Engineer: The target is a bacterial TNase-like domain-containing protein: MKHKVTRIIDGDTFEISPNWEFEGQTGNIVRPRGYDAPEWYQDGHRAAKDKLENLILGEEVELKNPIKLTYDRLLCDVYYQEQKLANYFININTPKRL

The starting design is a 70-residue minibinder: QNLRDGKIYLLRGRDEDGEPAYLFFSVETGIAFSIKGKKITRRIIPKAELVAIVARVFRKNPDATLEVLN

Folding the sequences together gives this model.
Amino acid sequence: MKHKVTRIIDGDTFEISPNWEFEGQTGNIVRPRGYDAPEWYQDGHRAAKDKLENLILGEEVELKNPIKLTYDRLLCDVYYQEQKLANYFININTPKRL
Amino acid sequence: QNLRDGKIYLLRGRDEDGEPAYLFFSVETGIAFSIKGKKITRRIIPKAELVAIVARVFRKNPDATLEVLN
Repeated sequence: MKHKVTRIIDGDTFEISPNWEFEGQTGNIVRPRGYDAPEWYQDGHRAAKDKLENLILGEEVELKNPIKLTYDRLLCDVYYQEQKLANYFININTPKRL
Repeated sequence: QNLRDGKIYLLRGRDEDGEPAYLFFSVETGIAFSIKGKKITRRIIPKAELVAIVARVFRKNPDATLEVLN
């Protein structure tokens, strides 16, 4: 099942179409497992968002191994070009400078 | 900004793209919720880091606000 990436919210959160379905709920917000991008109050927020946007905006992804909803975001593995999306972000999982 | 241990704060600011963003936090426990659009993230942030975050947000966003909620 493939989904088009329609909007980047930030470096680890994006919107898709068609919607995912999970445990009787539907939605369009995805949080990929395997990496953690800087928050709005941390350095590197824009750079991480831009990197994700340049990589996947308008592209197709697959959602695998859905785990849970965090508010209205689906936490799952995300595959792009048959690789885990997290593999493209190996050096992003750091405590960010404030 | 002087953050008091028994207080809960709402920090209103903007991200680097100008979108409204919020940090809701308890100084005593360090429990914090970061809110931007539909993204909500929970973190534990020590007081010293909260002080630094508030200072940085006000430095970068002169129209930021900090409100005591209790």

How does it sit?

Analyst: Its strands and helix gather around target Trp40 and Tyr41, while binder Lys39 pairs with target Asp10, Asp12 and Glu39. All structures and binding outcomes here are computed predictions, not measurements.

Engineer: Take I40W+R43K in the binder. Ile40 touches target Tyr71 and Arg73; Arg43 pairs with target Asp36 and Glu39. Suppose I claim this variant binds better. Agree or disagree?

Analyst: Disagree; it's predicted to be about equal, so the parent stays. Contacts with target Tyr71 and Glu39 survive, which may suffice.

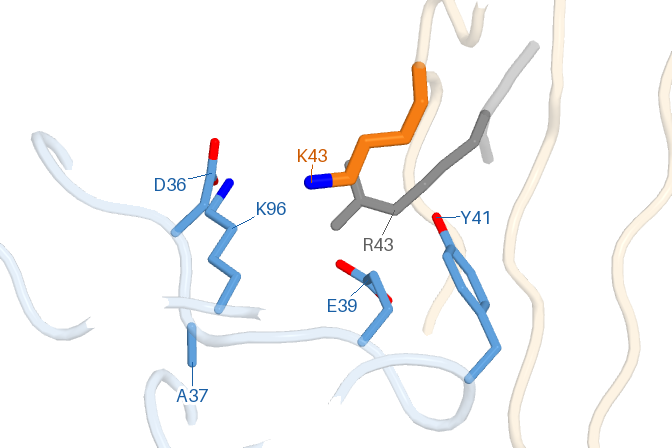
R43K near target Asp36 and Glu39, with the old side chain gray, the new one orange and target residues blue. The close-ups each come from a single predicted structure, whose polar contacts are dashed; some don't hold up in repeat predictions, and the text doesn't count them.

Engineer: Asp15 grazes target Trp40 and His45, and Tyr22's backbone hydrogen-bonds to that tryptophan. Would D15Q+Y22M compromise the hold?

Analyst: Yes, the predicted hold weakens. No reliable pose emerges, leaving the cause unclear.

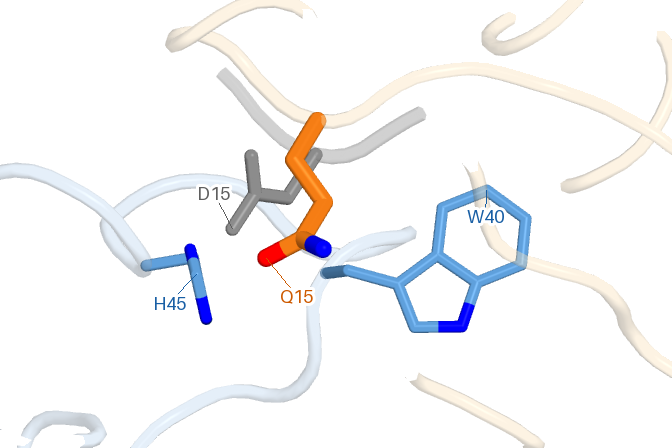
D15Q beside target Trp40 and His45.

Engineer: Arg14 and Lys60 only brush target Trp40 and Asp43, respectively. Will R14H+K60V engage the target more strongly?

Analyst: Yes, far more strongly in the prediction, making this the parent. Neither new residue makes much contact, but binder Asp15 and Lys36 gain salt bridges to target Lys49 and Asp10, so the benefit may be indirect.

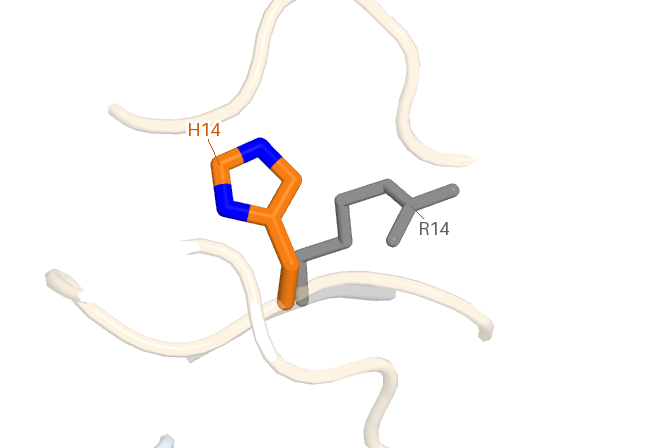
R14H, with no target residue near enough to draw.

Engineer: Glu49 has no lasting contact; Arg56 lies against target Tyr41, Gln42 and Asp43, pairing with the last. Would one anticipate weaker binding from E49K+R56F?

Analyst: No, better binding is expected, and both substitutions carry forward. Binder Lys49 reaches target Leu98, while Phe56 keeps arginine's packing without its salt bridge. An aromatic ring may suit that patch, though either substitution could be responsible.

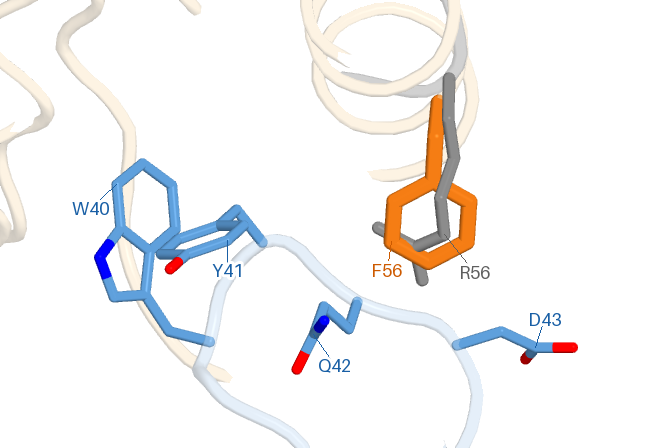
R56F beside target Tyr41, Gln42 and Asp43.

Engineer: Ile40 rests on target Tyr71, which Arg42 skims. My claim is that I40L+R42P beats the parent. Agreed?

Analyst: No; predicted binding is worse. Both new residues touch that tyrosine, but binder Lys36 loses its hydrogen bond to target His45. Proline may distort the strand.

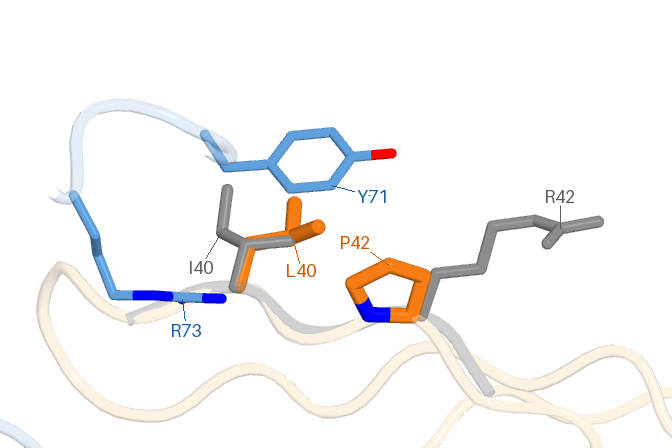
I40L+R42P near target Tyr71 and Arg73.

Engineer: Asp17 pairs with target Lys49, and Ile44 has no regular partner. Would D17Y+I44F loosen the hold?

Analyst: Yes, the modelled hold loosens. Tyr17 leans on target Lys49 and hydrogen-bonds to target Asp50; Phe44 grazes target Leu98. These may not repay the lost salt bridge.

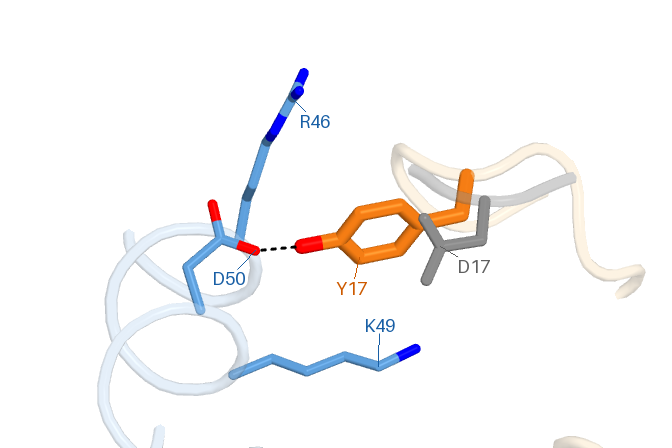
D17Y beside target Arg46, Lys49 and Asp50.

Engineer: Glu16 hydrogen-bonds to target His45 and Arg46; Leu23 sits against target Tyr41. Will E16Q+L23V strengthen engagement?

Analyst: No, predicted engagement is far weaker, with no dependable pose. Valine may be too short to reach the tyrosine, but the two effects aren't separated.

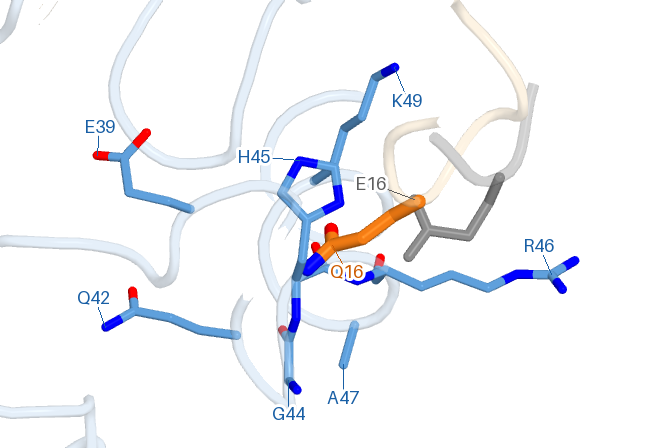
E16Q laid onto the parent's pose, near target His45 and Arg46.

Engineer: E16Y+I53R replaces that same glutamate and Ile53, another neighbour of target Tyr41. Should one expect weaker binding?

Analyst: Yes, far weaker binding is expected. The pose is uncertain, though arginine plausibly disrupts nonpolar packing around the target's tyrosine.

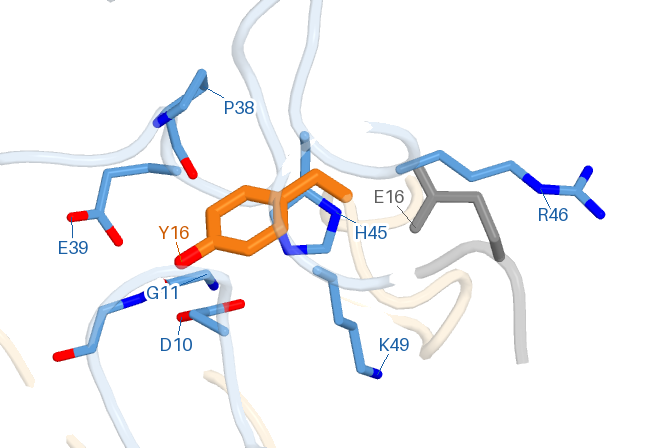
E16Y laid onto the parent's pose, near target His45, Arg46 and Lys49.

Engineer: Leu11 contacts target Trp40, and Asp17 pairs with target Lys49. Agree or disagree that L11M+D17A binds better?

Analyst: Disagree; it's computed to bind worse. Met11 hardly reaches the tryptophan and Ala17 loses the salt bridge; either loss could matter.

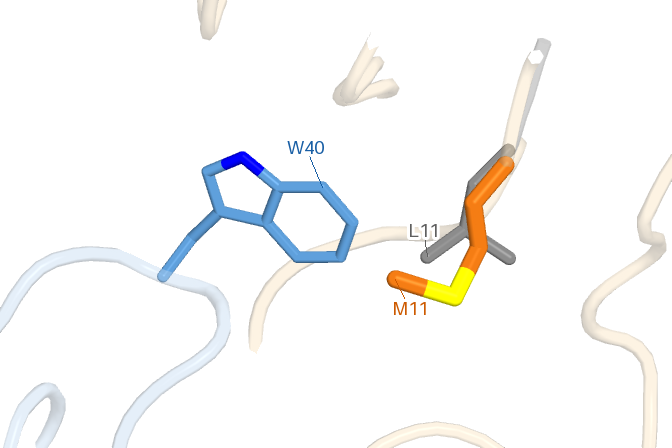
L11M beside target Trp40.

Engineer: Glu19 pairs with target Arg7; Lys36 contacts target Ile9, Asp10, Trp40 and His45. Is E19D+K36H likely to compromise the hold?

Analyst: Yes, that's the prediction. Asp19 keeps its salt bridge, but His36 retains only the tryptophan contact, perhaps fitting this site poorly.

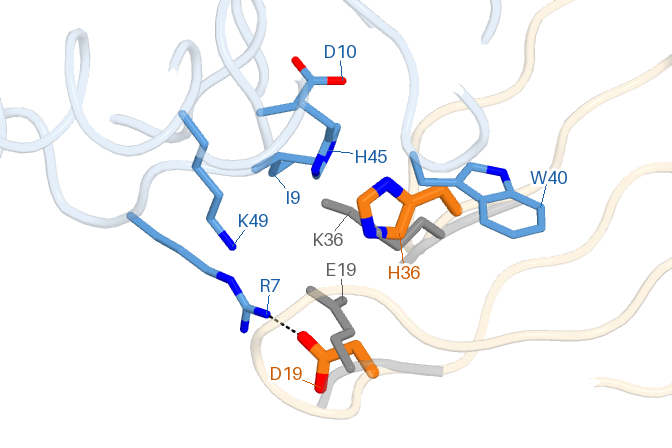
E19D+K36H near target Arg7, Ile9 and Trp40.

Engineer: Leu23 touches target Tyr41, while Lys39 bridges target Asp10, Asp12 and Glu39. Will L23K+K39A engage more strongly?

Analyst: No, far less strongly, as modelled. Lys23 still meets the tyrosine, but Ala39 touches only target Arg73. Leaving the acidic cluster without its lysine is probably costly.

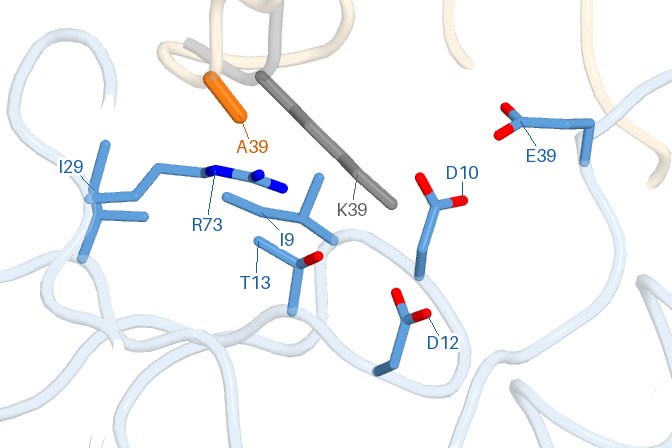
K39A among target Asp10, Asp12, Glu39 and Arg73.

Engineer: Leu11 and Lys36 both lie against target Trp40. Would you anticipate L11D+K36S binding less well?

Analyst: Yes, predicted binding falls sharply, and no convincing pose remains. Two short polar side chains may cover that ring poorly.

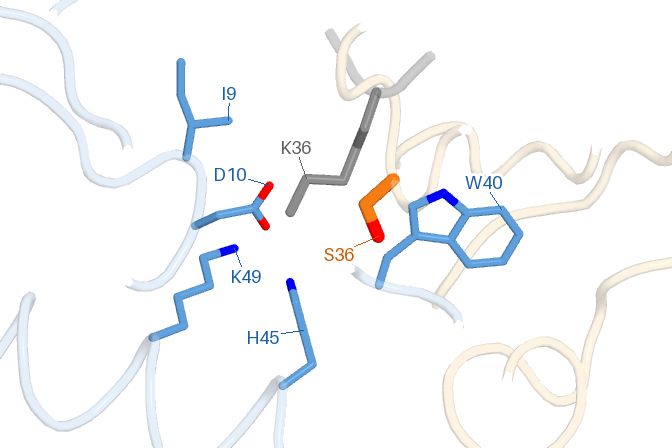
K36S laid onto the parent's pose, near target Ile9 and Trp40.

Engineer: K36D+F56A replaces that lysine again, plus the ring against target Tyr41, Gln42 and Asp43. Say I call it a better binder. Do you agree?

Analyst: I disagree; it's predicted to be far worse, with no trustworthy pose. Aspartate might repel target Asp10, and alanine offers little packing surface.

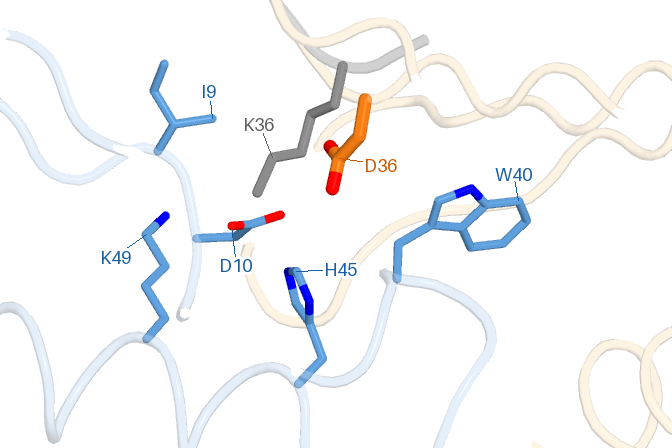
K36D near target Asp10, Trp40 and Lys49.

Engineer: Phe33 skims target Tyr71, and Arg43 pairs with target Glu39. Would F33Y+R43Y undermine the hold?

Analyst: Yes, severely, in the prediction. Tyr33 remains peripheral, while Tyr43 trades the salt bridge for a hydrogen bond, suggesting that positive charge matters there.

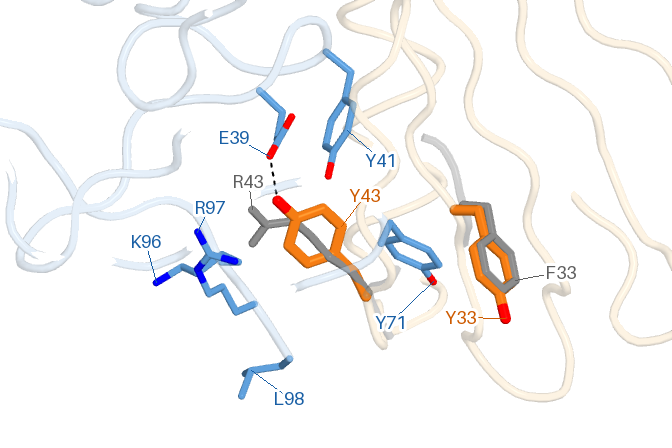
F33Y+R43Y near target Glu39, Tyr71 and Arg97.

Engineer: Ile40 lies on target Tyr71, with Arg42 at its fringe. Will I40Y+R42F make engagement stronger?

Analyst: No, computed engagement is weaker. Tyr40 keeps isoleucine's contacts, and Phe42 finds no stable partner. Binder Glu19 and Lys36 lose bonds to target Arg7 and His45, possibly through a shift in seating.

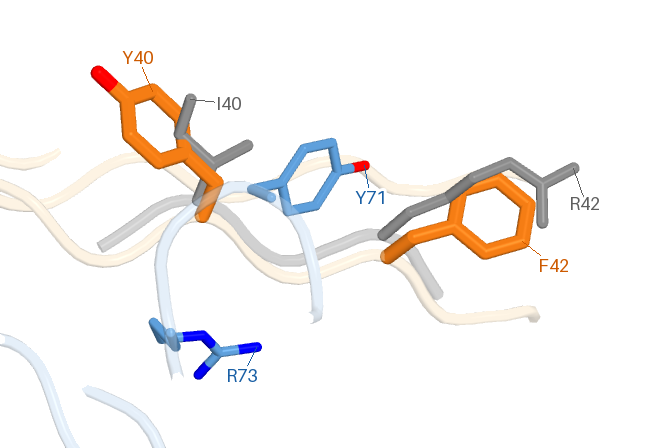
I40Y+R42F beside target Tyr71 and Arg73.

Engineer: Glu19 pairs with target Arg7, and Lys39 with the acidic cluster. Would one anticipate poorer binding from E19K+K39P?

Analyst: Yes, much poorer binding is expected. Lys19 has no lasting contact and Pro39 touches only target Arg73. Losing both sets of salt bridges is the likely reason.

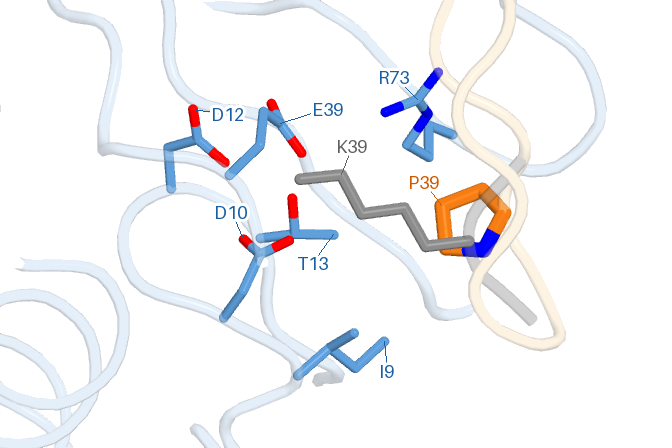
K39P among target Asp10, Asp12, Glu39 and Arg73.

Engineer: Glu16 bonds to target His45 and Arg46. Lys36 bonds to target Ile9, Asp10 and His45, close to target Lys49. The claim is that E16Q+K36L binds better. Agree or disagree?

Analyst: Agree; predicted binding improves, and this becomes the parent. Gln16 keeps the hydrogen bond to target Arg46's backbone, and Leu36 nestles against target Ile9 and Trp40. Nonpolar packing and relief from repulsion by target Lys49 may outweigh the lost bonds. Glutamine's presence here also points toward L23V as the trouble in E16Q+L23V.

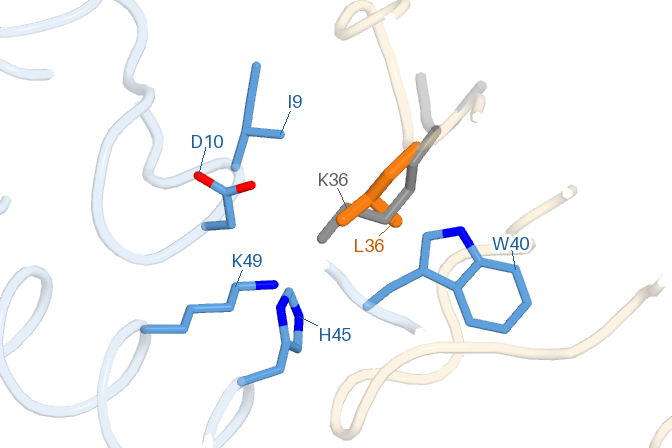
K36L beside target Ile9, Trp40 and Lys49.

Engineer: Leu36 now covers target Ile9 and Trp40, and Phe56 covers target Tyr41, Gln42 and Asp43. Would L36K+F56K compromise the hold?

Analyst: Yes, the predicted hold is far weaker. Lys36 regains hydrogen bonds but again sits near target Lys49, and Lys56 swaps packing for a salt bridge to target Asp43. Packing seems more valuable across these two sites.

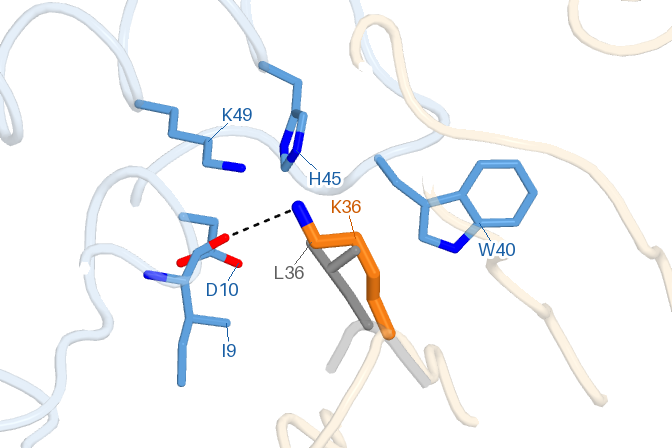
L36K near target Ile9, His45 and Lys49.

Engineer: Which design comes out best overall?

Analyst: The one carrying R14H+E16Q+K36L+E49K+R56F+K60V, predicted to bind far better than the start: QNLRDGKIYLLRGHDQDGEPAYLFFSVETGIAFSILGKKITRRIIPKAKLVAIVAFVFRVNPDATLEVLN

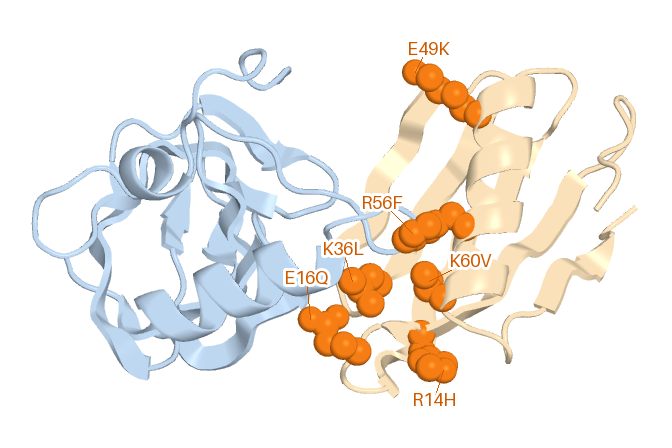
The final complex, with the target pale blue, the binder pale orange and side chains that differ from the start as orange spheres.

Engineer: What does this target want from a binder?

Analyst: The predictions favor nonpolar cover for two aromatic rings: binder Leu11, Ala21, Leu36 and Val57 around target Trp40, and binder Leu23, Ile45, Ile53 and Phe56 around target Tyr41.

Around that core they favor complementary charges: binder Lys39 in the acidic cluster, a positive residue at binder position 43 facing target Glu39, binder Glu19 facing target Arg7, and binder Asp15 and Asp17 facing target Lys49. Binder His14 and Val60 help as a pair, despite scant contact.

They disfavor shrinking or charging the nonpolar cover, removing those salt bridges, and putting proline in the strand that carries Lys39. Since the substitutions come in pairs, each single-position preference remains an inference.